The target is an endolysin, one of the enzymes that bacteriophages use to break down the bacterial cell wall.

Its sequence is: MRVSDLAIRAIRHHEGVRLKPYQDAIGLWTVGVGHLIGDGKTLPEDWNRAFTSQEVDEILRKDLSRFEAGVERLCPDGLTQPRFDALVSISFNFGLGTLQRSSIRMKHNRGDFDGAADAFLLYNKAGGRILKGLVTRRQDERALYLS

The starting design is a helical minibinder of 66 residues: MSPDLERRGRALYHVFRLNTRDRLRRFKRMAAGFTDDELRQAFDYFADLGDITFVFALRDVLAARA

Computed backbone of the complex, before any changes:
């Protein structure tokens, strides 16, 4: 399966989008939706330009491929387009390893889809503290899962 | 975080960000050289920088330790 355009827009909204290459907080060259350019240490000349929104979306769709494959592997049954979109979105944010160990995956795989949706809300912490950006994102991802 | 721990934490983050087939194996190998306290300090540092995916990866390493 591939994520919908709705999911692409939601991921862009929550992750942020940069159309020009920038260095992240530790100096790694990045563009679009968190895309590491090469090994991040140098900016190649052919990447040193403004990108269109379409180019950034193509990069994002390529970067999502391993998360799409991972969600299908971890949640082989019960995938509707909205459920797939939500699971890919959260996996892109917190990683496939976290999805694998999550109550989201366990409840989804036993057919408890309402419980799986509510379980998205549990993953709003980093360092023992609730992060406002994750609270809103998890609420939106839960709504997407149920849509 | 000490300058040495910051340097090692940044190197660990760099490996995590790479698009290589062995990145997770290398990440886990490098993370094994950190004490629990060092992982918690790196966790706090990168959480303050807003890098959520890496922070969850550090949490996974800590959770895997008995």
């Amino acid at each position: 399966m591939r994520v919908s355009d709705l999911a692409i827009r939601a991921i862009r909204h929550h992750e942020g989008v940069r159309l020009k290459p920038y260095q992240d907080a530790i100096g790694l060259w990045t563009v679009g939706v968190g895309h590491l350019i090469g090994d991040g240490k140098t900016l190649p000349e052919d990447w040193n330009r403004a990108f269109t929104s379409q180019e950034v979306d193509e990069i994002l769709r390529k970067d999502l491929s391993r998360f799409e494959a991972g969600v299908e592997r971890l949640c082989p049954d019960g995938l509707t387009q909205p459920r797939f979109d939500a699971l890919v979105s959260i996996s892109f944010n917190f990683g496939l390893g976290t999805l694998q160990r999550s109550s989201i995956r366990m409840k989804h795989n036993r057919g408890d889809f309402d419980g799986a949706a509510d379980a998205f809300l549990l993953y709003n912490k980093a360092g023992g503290r609730i992060l406002k950006g994750l609270v809103t994102r998890r609420q939106d991802e839960r709504a997407l899962y149920l849509s | 975080m000490s300058p040495d721990l910051e340097r090692r934490g940044r190197a660990l983050y760099h490996v995590f960000r790479l698009n290589t087939r062995d990145r997770l194996r290398r990440f886990k190998r490098m993370a094994a050289g950190f004490t629990d306290d060092e992982l918690r300090q790196a966790f706090d540092y990168f959480a303050d920088l807003g890098d959520i995916t890496f922070v969850f990866a550090l949490r996974d390493v800590l959770a895997a330790r008995a």

The site on the target includes a region of strands and loops between Asp24 and Lys41, a largely helical stretch from Phe92 to Arg101, and a loop from Lys125 to Leu131 that leads into the helix bearing Leu134. All structures and binding outcomes described here are computed predictions, not measurements. Each mutant is made from, and compared with, the best design so far, called the current lead.

The binder mutation Tyr13Thr scores below the starting design. Neither version can be placed reliably on the target, so contacts cannot explain the difference. Threonine is smaller than tyrosine and less suited to a helix, and either property might matter here in helix 1. Tyr13 stays.

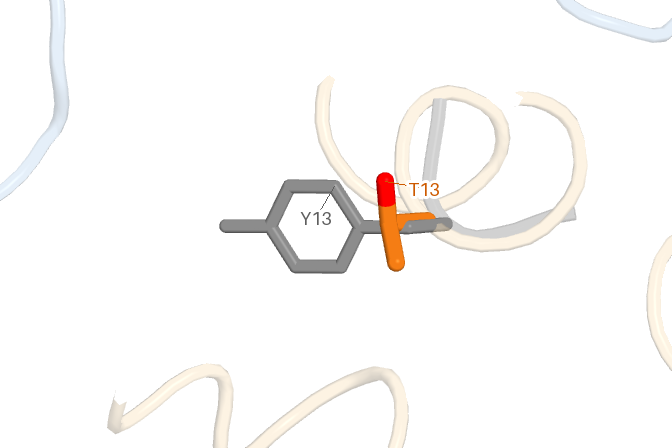
Tyr13Thr is shown with the old binder laid onto the new pose, the old side chain gray and the new one orange; target residues, blue in close-ups, are too distant to appear here. Each close-up shows one of several predicted models, with close polar atoms joined by dashes; the discussion ignores those that don't recur across predictions.

Asp51Leu, in the loop between binder helices 3 and 4, is expected to help greatly. The design now takes up a well-defined position, with Leu51 resting against target Ile26. A likely reason is that leucine can cover this hydrophobic side chain, whereas aspartate would have to shed water without gaining a polar partner. This mutant becomes the current lead.

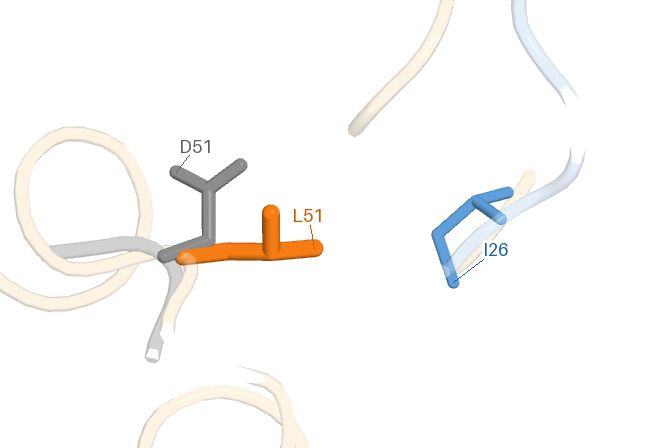
Asp51Leu is shown beside target Ile26.

In helix 3, Ala47Gly scores far below the current lead. The alanine methyl group lies against target Ala126, while glycine only grazes target Gly127. Other contacts shift too: binder Thr53 picks up target Phe94, but binder Leu49 leaves target Ala25 and binder Asp60 loses its salt bridge to target Arg101. Glycine probably both removes useful packing and loosens the helix.

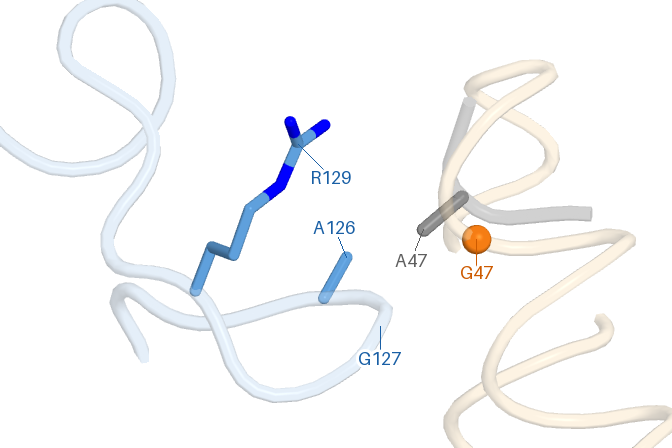
Ala47Gly is shown with target Ala126, Gly127 and Arg129.

Phe56Val, in helix 4, is expected to hurt badly. The phenylalanine ring nestles against target Phe94 and Leu134, and with valine in its place the binder has no dependable docking position. The short, branched side chain presumably cannot reach across this hydrophobic patch.

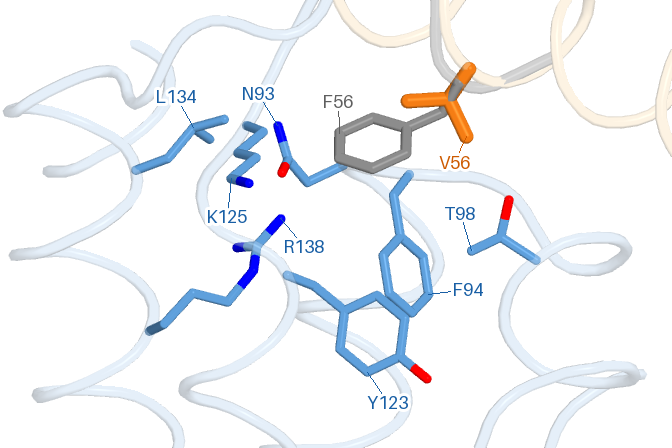
Phe56Val is shown among target residues including Asn93, Phe94 and Leu134.

The triple mutant Arg17Leu/Asp44Ile/Ala64Ser falls far below the current lead, and its placement is uncertain. In the lead, binder Arg17 forms a salt bridge with target Asp24, lies along target Leu28 and Leu36, and hydrogen bonds to the backbone of target Gly34. Binder Asp44 merely brushes target Gly127, and binder Ala64 has no consistent partner. Losing the arginine is the likeliest cause, since leucine can replace none of its polar interactions, but the mutations are not tested separately.

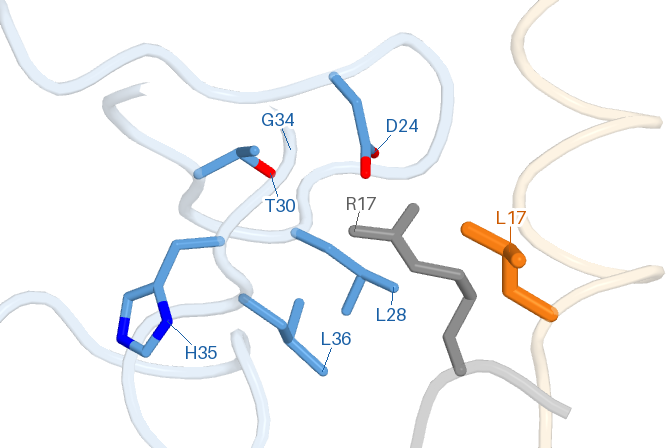
Arg17Leu is shown with target Asp24, Leu28, Thr30, Gly34, His35 and Leu36.

Ala47Glu is expected to hurt severely. Where alanine fits against target Ala126, glutamate brings a longer, charged side chain, and no convincing complex results. The cost may come from pressing a carboxylate against a nonpolar part of the target loop.

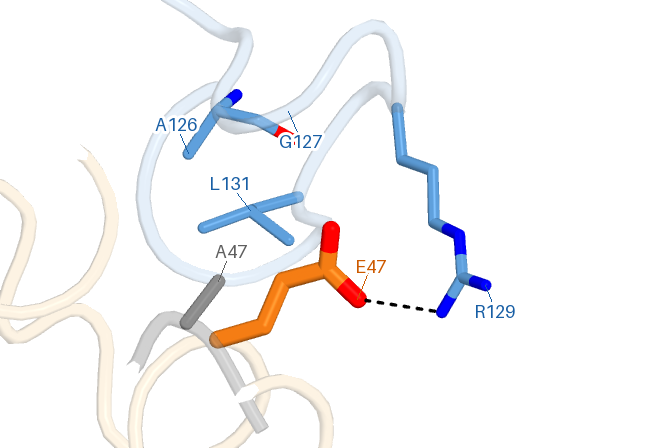
Ala47Glu is shown with target Ala126, Gly127, Arg129 and Leu131.

Arg17His/Leu49Tyr/Phe56Ile scores far below the current lead and cannot be positioned with confidence. It alters the binder's Arg17 network around target Asp24, its Leu49 contact with target Ala25, and its Phe56 contacts with target Phe94 and Leu134. Histidine is shorter than arginine and mostly neutral, tyrosine is bulkier than leucine, and isoleucine lacks a ring. Any of these could be responsible.

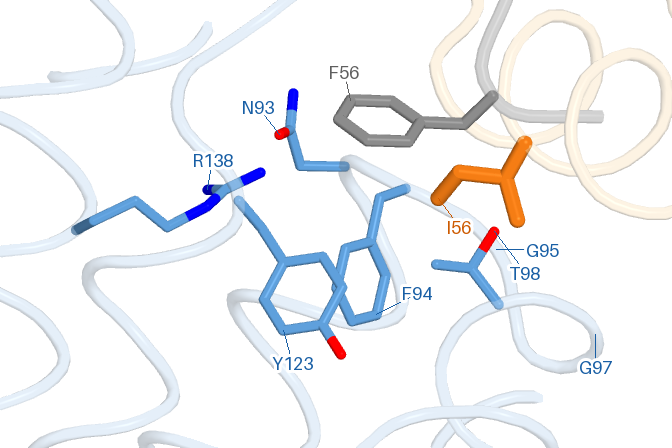
Phe56Ile is shown near target Asn93, Phe94 and Tyr123, with the mutant laid onto the earlier design's pose.

With Phe56Met, the design scores far below the current lead. Methionine still reaches target Phe94, but it meets target Ala126 in place of Leu134. Binder Ala47 and Val55 lose their hold on that alanine as binder Phe43 gains it, and binder Leu49 parts from target Ala25. Together with the valine result, this suggests that hydrophobicity alone is insufficient at position 56, and that the size and flat shape of the ring matter.

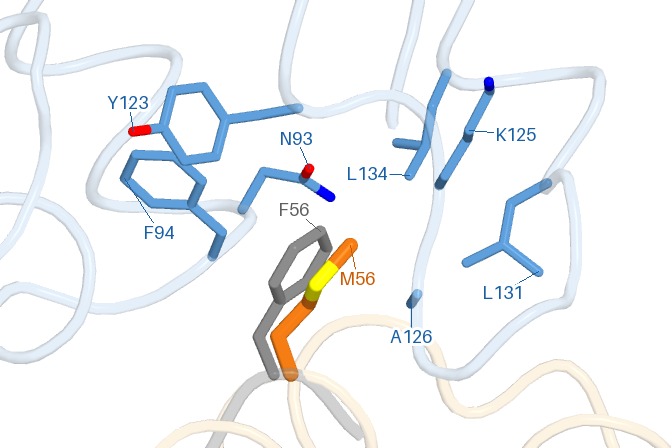
Phe56Met is shown among target residues including Phe94, Ala126 and Leu134.

Arg10Lys, in helix 1, is expected to help. Both side chains are positively charged and both lean on target Ile26, so the contacts offer no clear explanation for the gain. Lys10 joins Leu51 in the current lead.

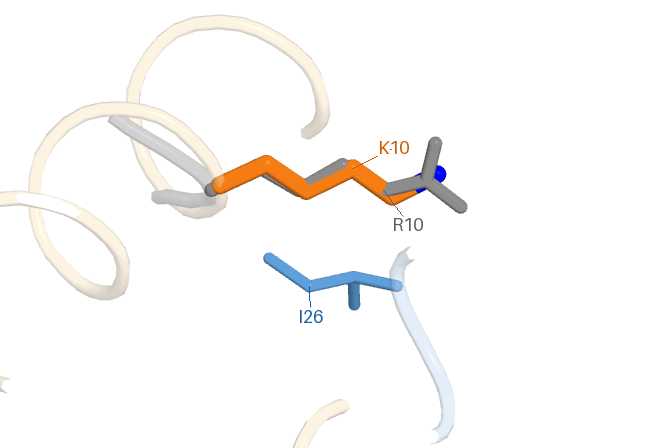
Arg10Lys is shown beside target Ile26.

Leu18Lys, in the loop after helix 1, scores far below the current lead. Leucine sits against target Asp39, and a lysine might seem a natural partner for that acid. Yet it forms no salt bridge and only skims target Leu36 and Asp39. Farther away, binder Phe43 and Phe46 gain contacts, while binder Ile52 loses target Ala126 and Leu131. The packing of leucine appears to be worth more here than an opposite charge.

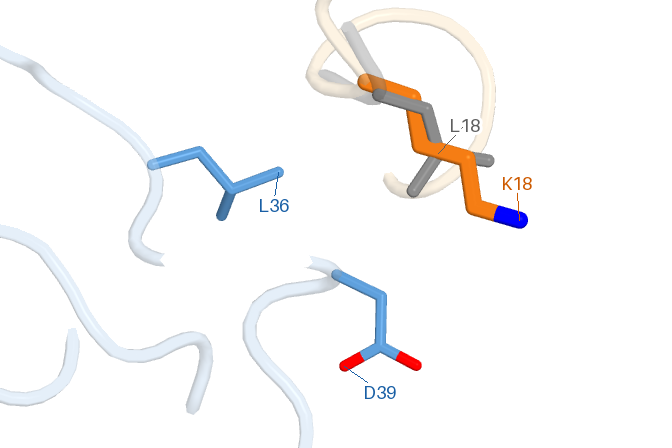
Leu18Lys is shown with target Leu36 and Asp39.

The combination Lys10Phe/Leu18Val/Asn19His is expected to hurt greatly. Beforehand, binder Lys10 contacts target Ile26, binder Leu18 contacts target Asp39, and binder Asn19 lightly touches target His35 and Leu36. Afterward, there is no trustworthy bound arrangement. Shortening residue 18 could disturb the same packing that lysine does, although the other mutations may contribute as much.

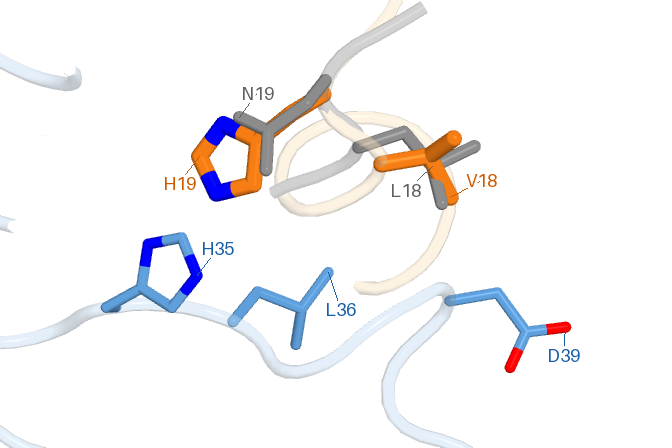
Leu18Val and Asn19His are shown near target His35, Leu36 and Asp39, with the mutant laid onto the earlier design's pose.

Asp60Pro drops the design far below the current lead. The aspartate, in helix 4, lies against target Gly97 and Arg101 and forms a salt bridge with the latter; the proline mutant has no reliable placement. Besides removing the charge, proline lacks the backbone amide hydrogen that a helix needs, so it may distort the segment that also carries binder Phe56.

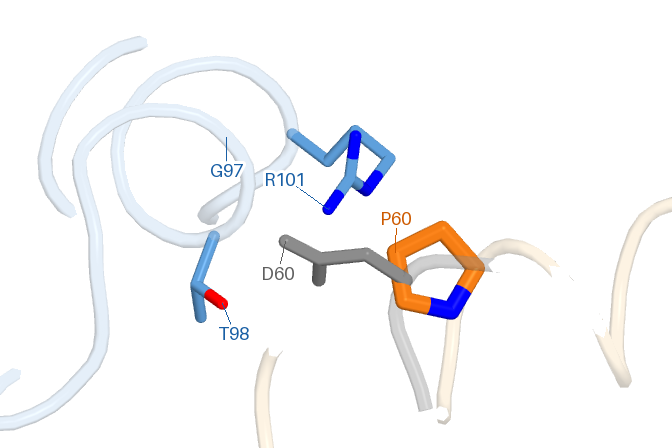
Asp60Pro is shown with target Gly97, Thr98 and Arg101.

Leu24Asp/Ala47Phe/Arg59Glu scores above the current lead. Binder Phe47 keeps the alanine's contact with target Ala126 and extends to target Arg129 and Leu131. At binder position 59, a hydrogen bond to the backbone of target Lys125 gives way to one with the backbone of Gly127, along with packing against Ala126. Binder Asp24 just reaches target Arg66, where leucine has no steady contact.

Elsewhere, binder Asp44 gains a salt bridge to target Arg129, and binder Arg17 and Asn19 gain hydrogen bonds, while binder Ile52 and Thr53 give up some contacts. Fuller coverage of the target loop is a plausible explanation, but no single mutation can be credited. All three are carried forward.

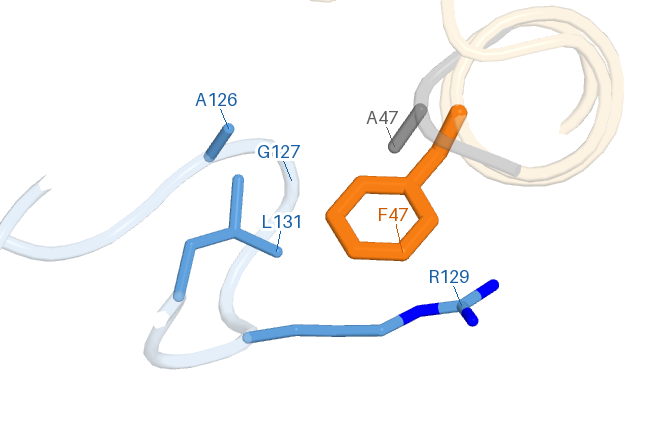
Ala47Phe is shown with target Ala126, Gly127, Arg129 and Leu131.

Asp24Pro, in helix 2, scores about level with the current lead. The glancing contact with target Arg66 disappears, as does the hydrogen bond from binder Asn19 to the backbone of target Leu36. Neither seems to contribute much, and proline may be tolerated because this position is near the start of its helix. The lead retains Asp24.

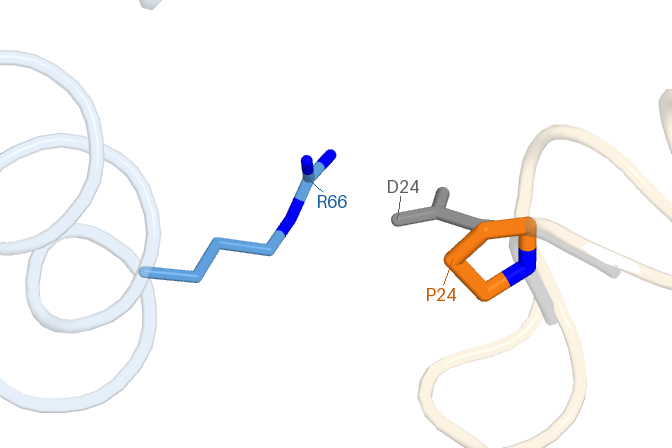
Asp24Pro is shown beside target Arg66.

Phe47Ala/Ala57Glu/Asp60Ser is expected to make little difference. Binder Ala47 keeps only a faint contact with target Arg129, and binder residue 57 has no regular partner in either form. Binder Ser60 replaces the salt bridge to target Arg101 with a hydrogen bond. Meanwhile binder Ile52 and Thr53 regain contacts, and binder Asn19 and Phe56 lose some. Effects may offset one another, but in this combination neither the ring at 47 nor the charge at 60 appears essential. The current lead is unchanged.

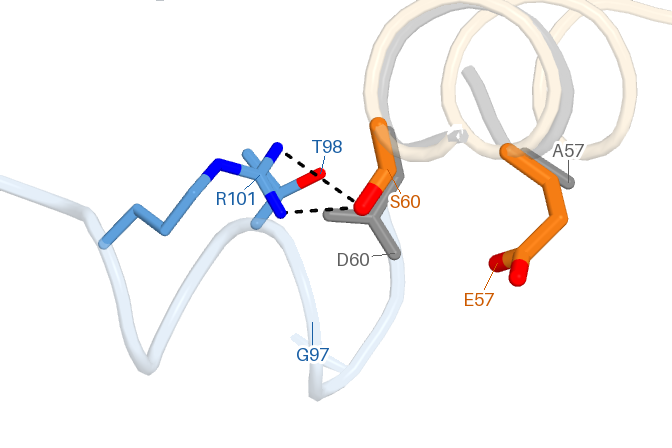
Asp60Ser and Ala57Glu are shown with target Gly97, Thr98 and Arg101.

Ala64Glu, near the end of helix 4, scores much the same as the current lead. Alanine makes only slight contact with target Arg101, and glutamate, despite its complementary charge, forms no lasting interaction. It probably remains in solvent, and the mutation is not kept.

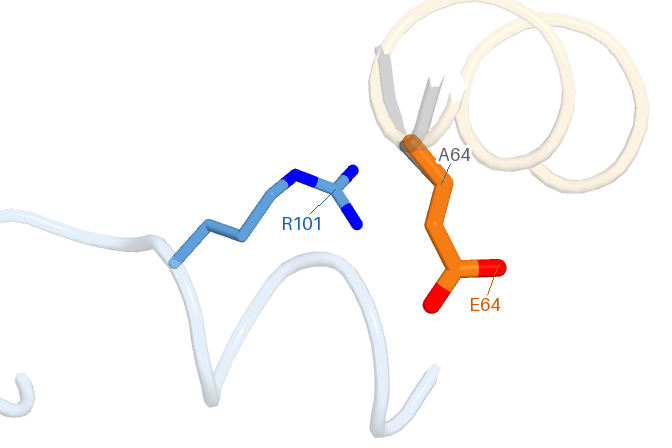
Ala64Glu is shown beside target Arg101.

The best design overall is therefore Arg10Lys/Leu24Asp/Ala47Phe/Asp51Leu/Arg59Glu. It scores far above the starting design, and its interface is predicted with confidence.

Its sequence is: MSPDLERRGKALYHVFRLNTRDRDRRFKRMAAGFTDDELRQAFDYFFDLGLITFVFALEDVLAARA

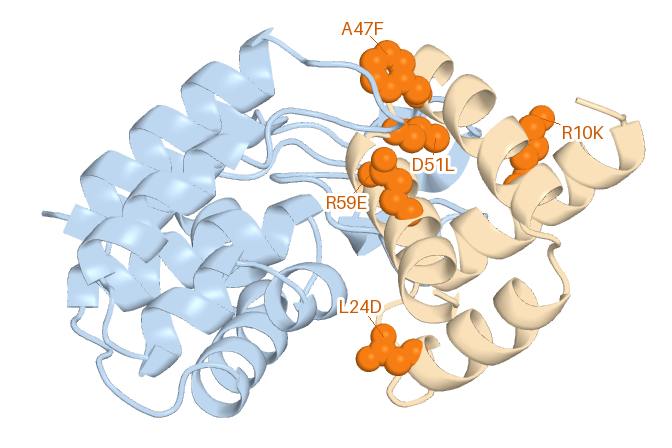
The whole final complex is shown with the target pale blue, the binder pale orange and the side chains that differ from the start as orange spheres.

Against the target's strands and adjoining loops, the predictions favor a hydrophobic residue at binder position 51, where leucine covers target Ala25 and Ile26, and lysine over arginine at binder position 10. They also support keeping binder Tyr13, which in the final model hydrogen bonds to target Asp24 and lies against Ile26 and Leu28, and binder Leu18, which rests on target Asp39. Binder Arg17 supplies a salt bridge and hydrogen bonds in the same region, although its value is inferred only from contacts and combined mutants.

Across the rest of the site, the predictions favor phenylalanine at binder position 56, against target Phe94 and Leu134, and a nonpolar side chain, alanine or phenylalanine, at position 47, facing the target's Ala126 loop. Position 60 suits a polar partner for target Arg101, and the binder's Asp44 and Asp48 pair with target Arg129. Peripheral binder positions 24 and 64 appear tolerant. The changes to avoid, on these predictions, are aspartate at 51, threonine at 13, lysine at 18, glycine or glutamate at 47, valine or methionine at 56, and proline at 60.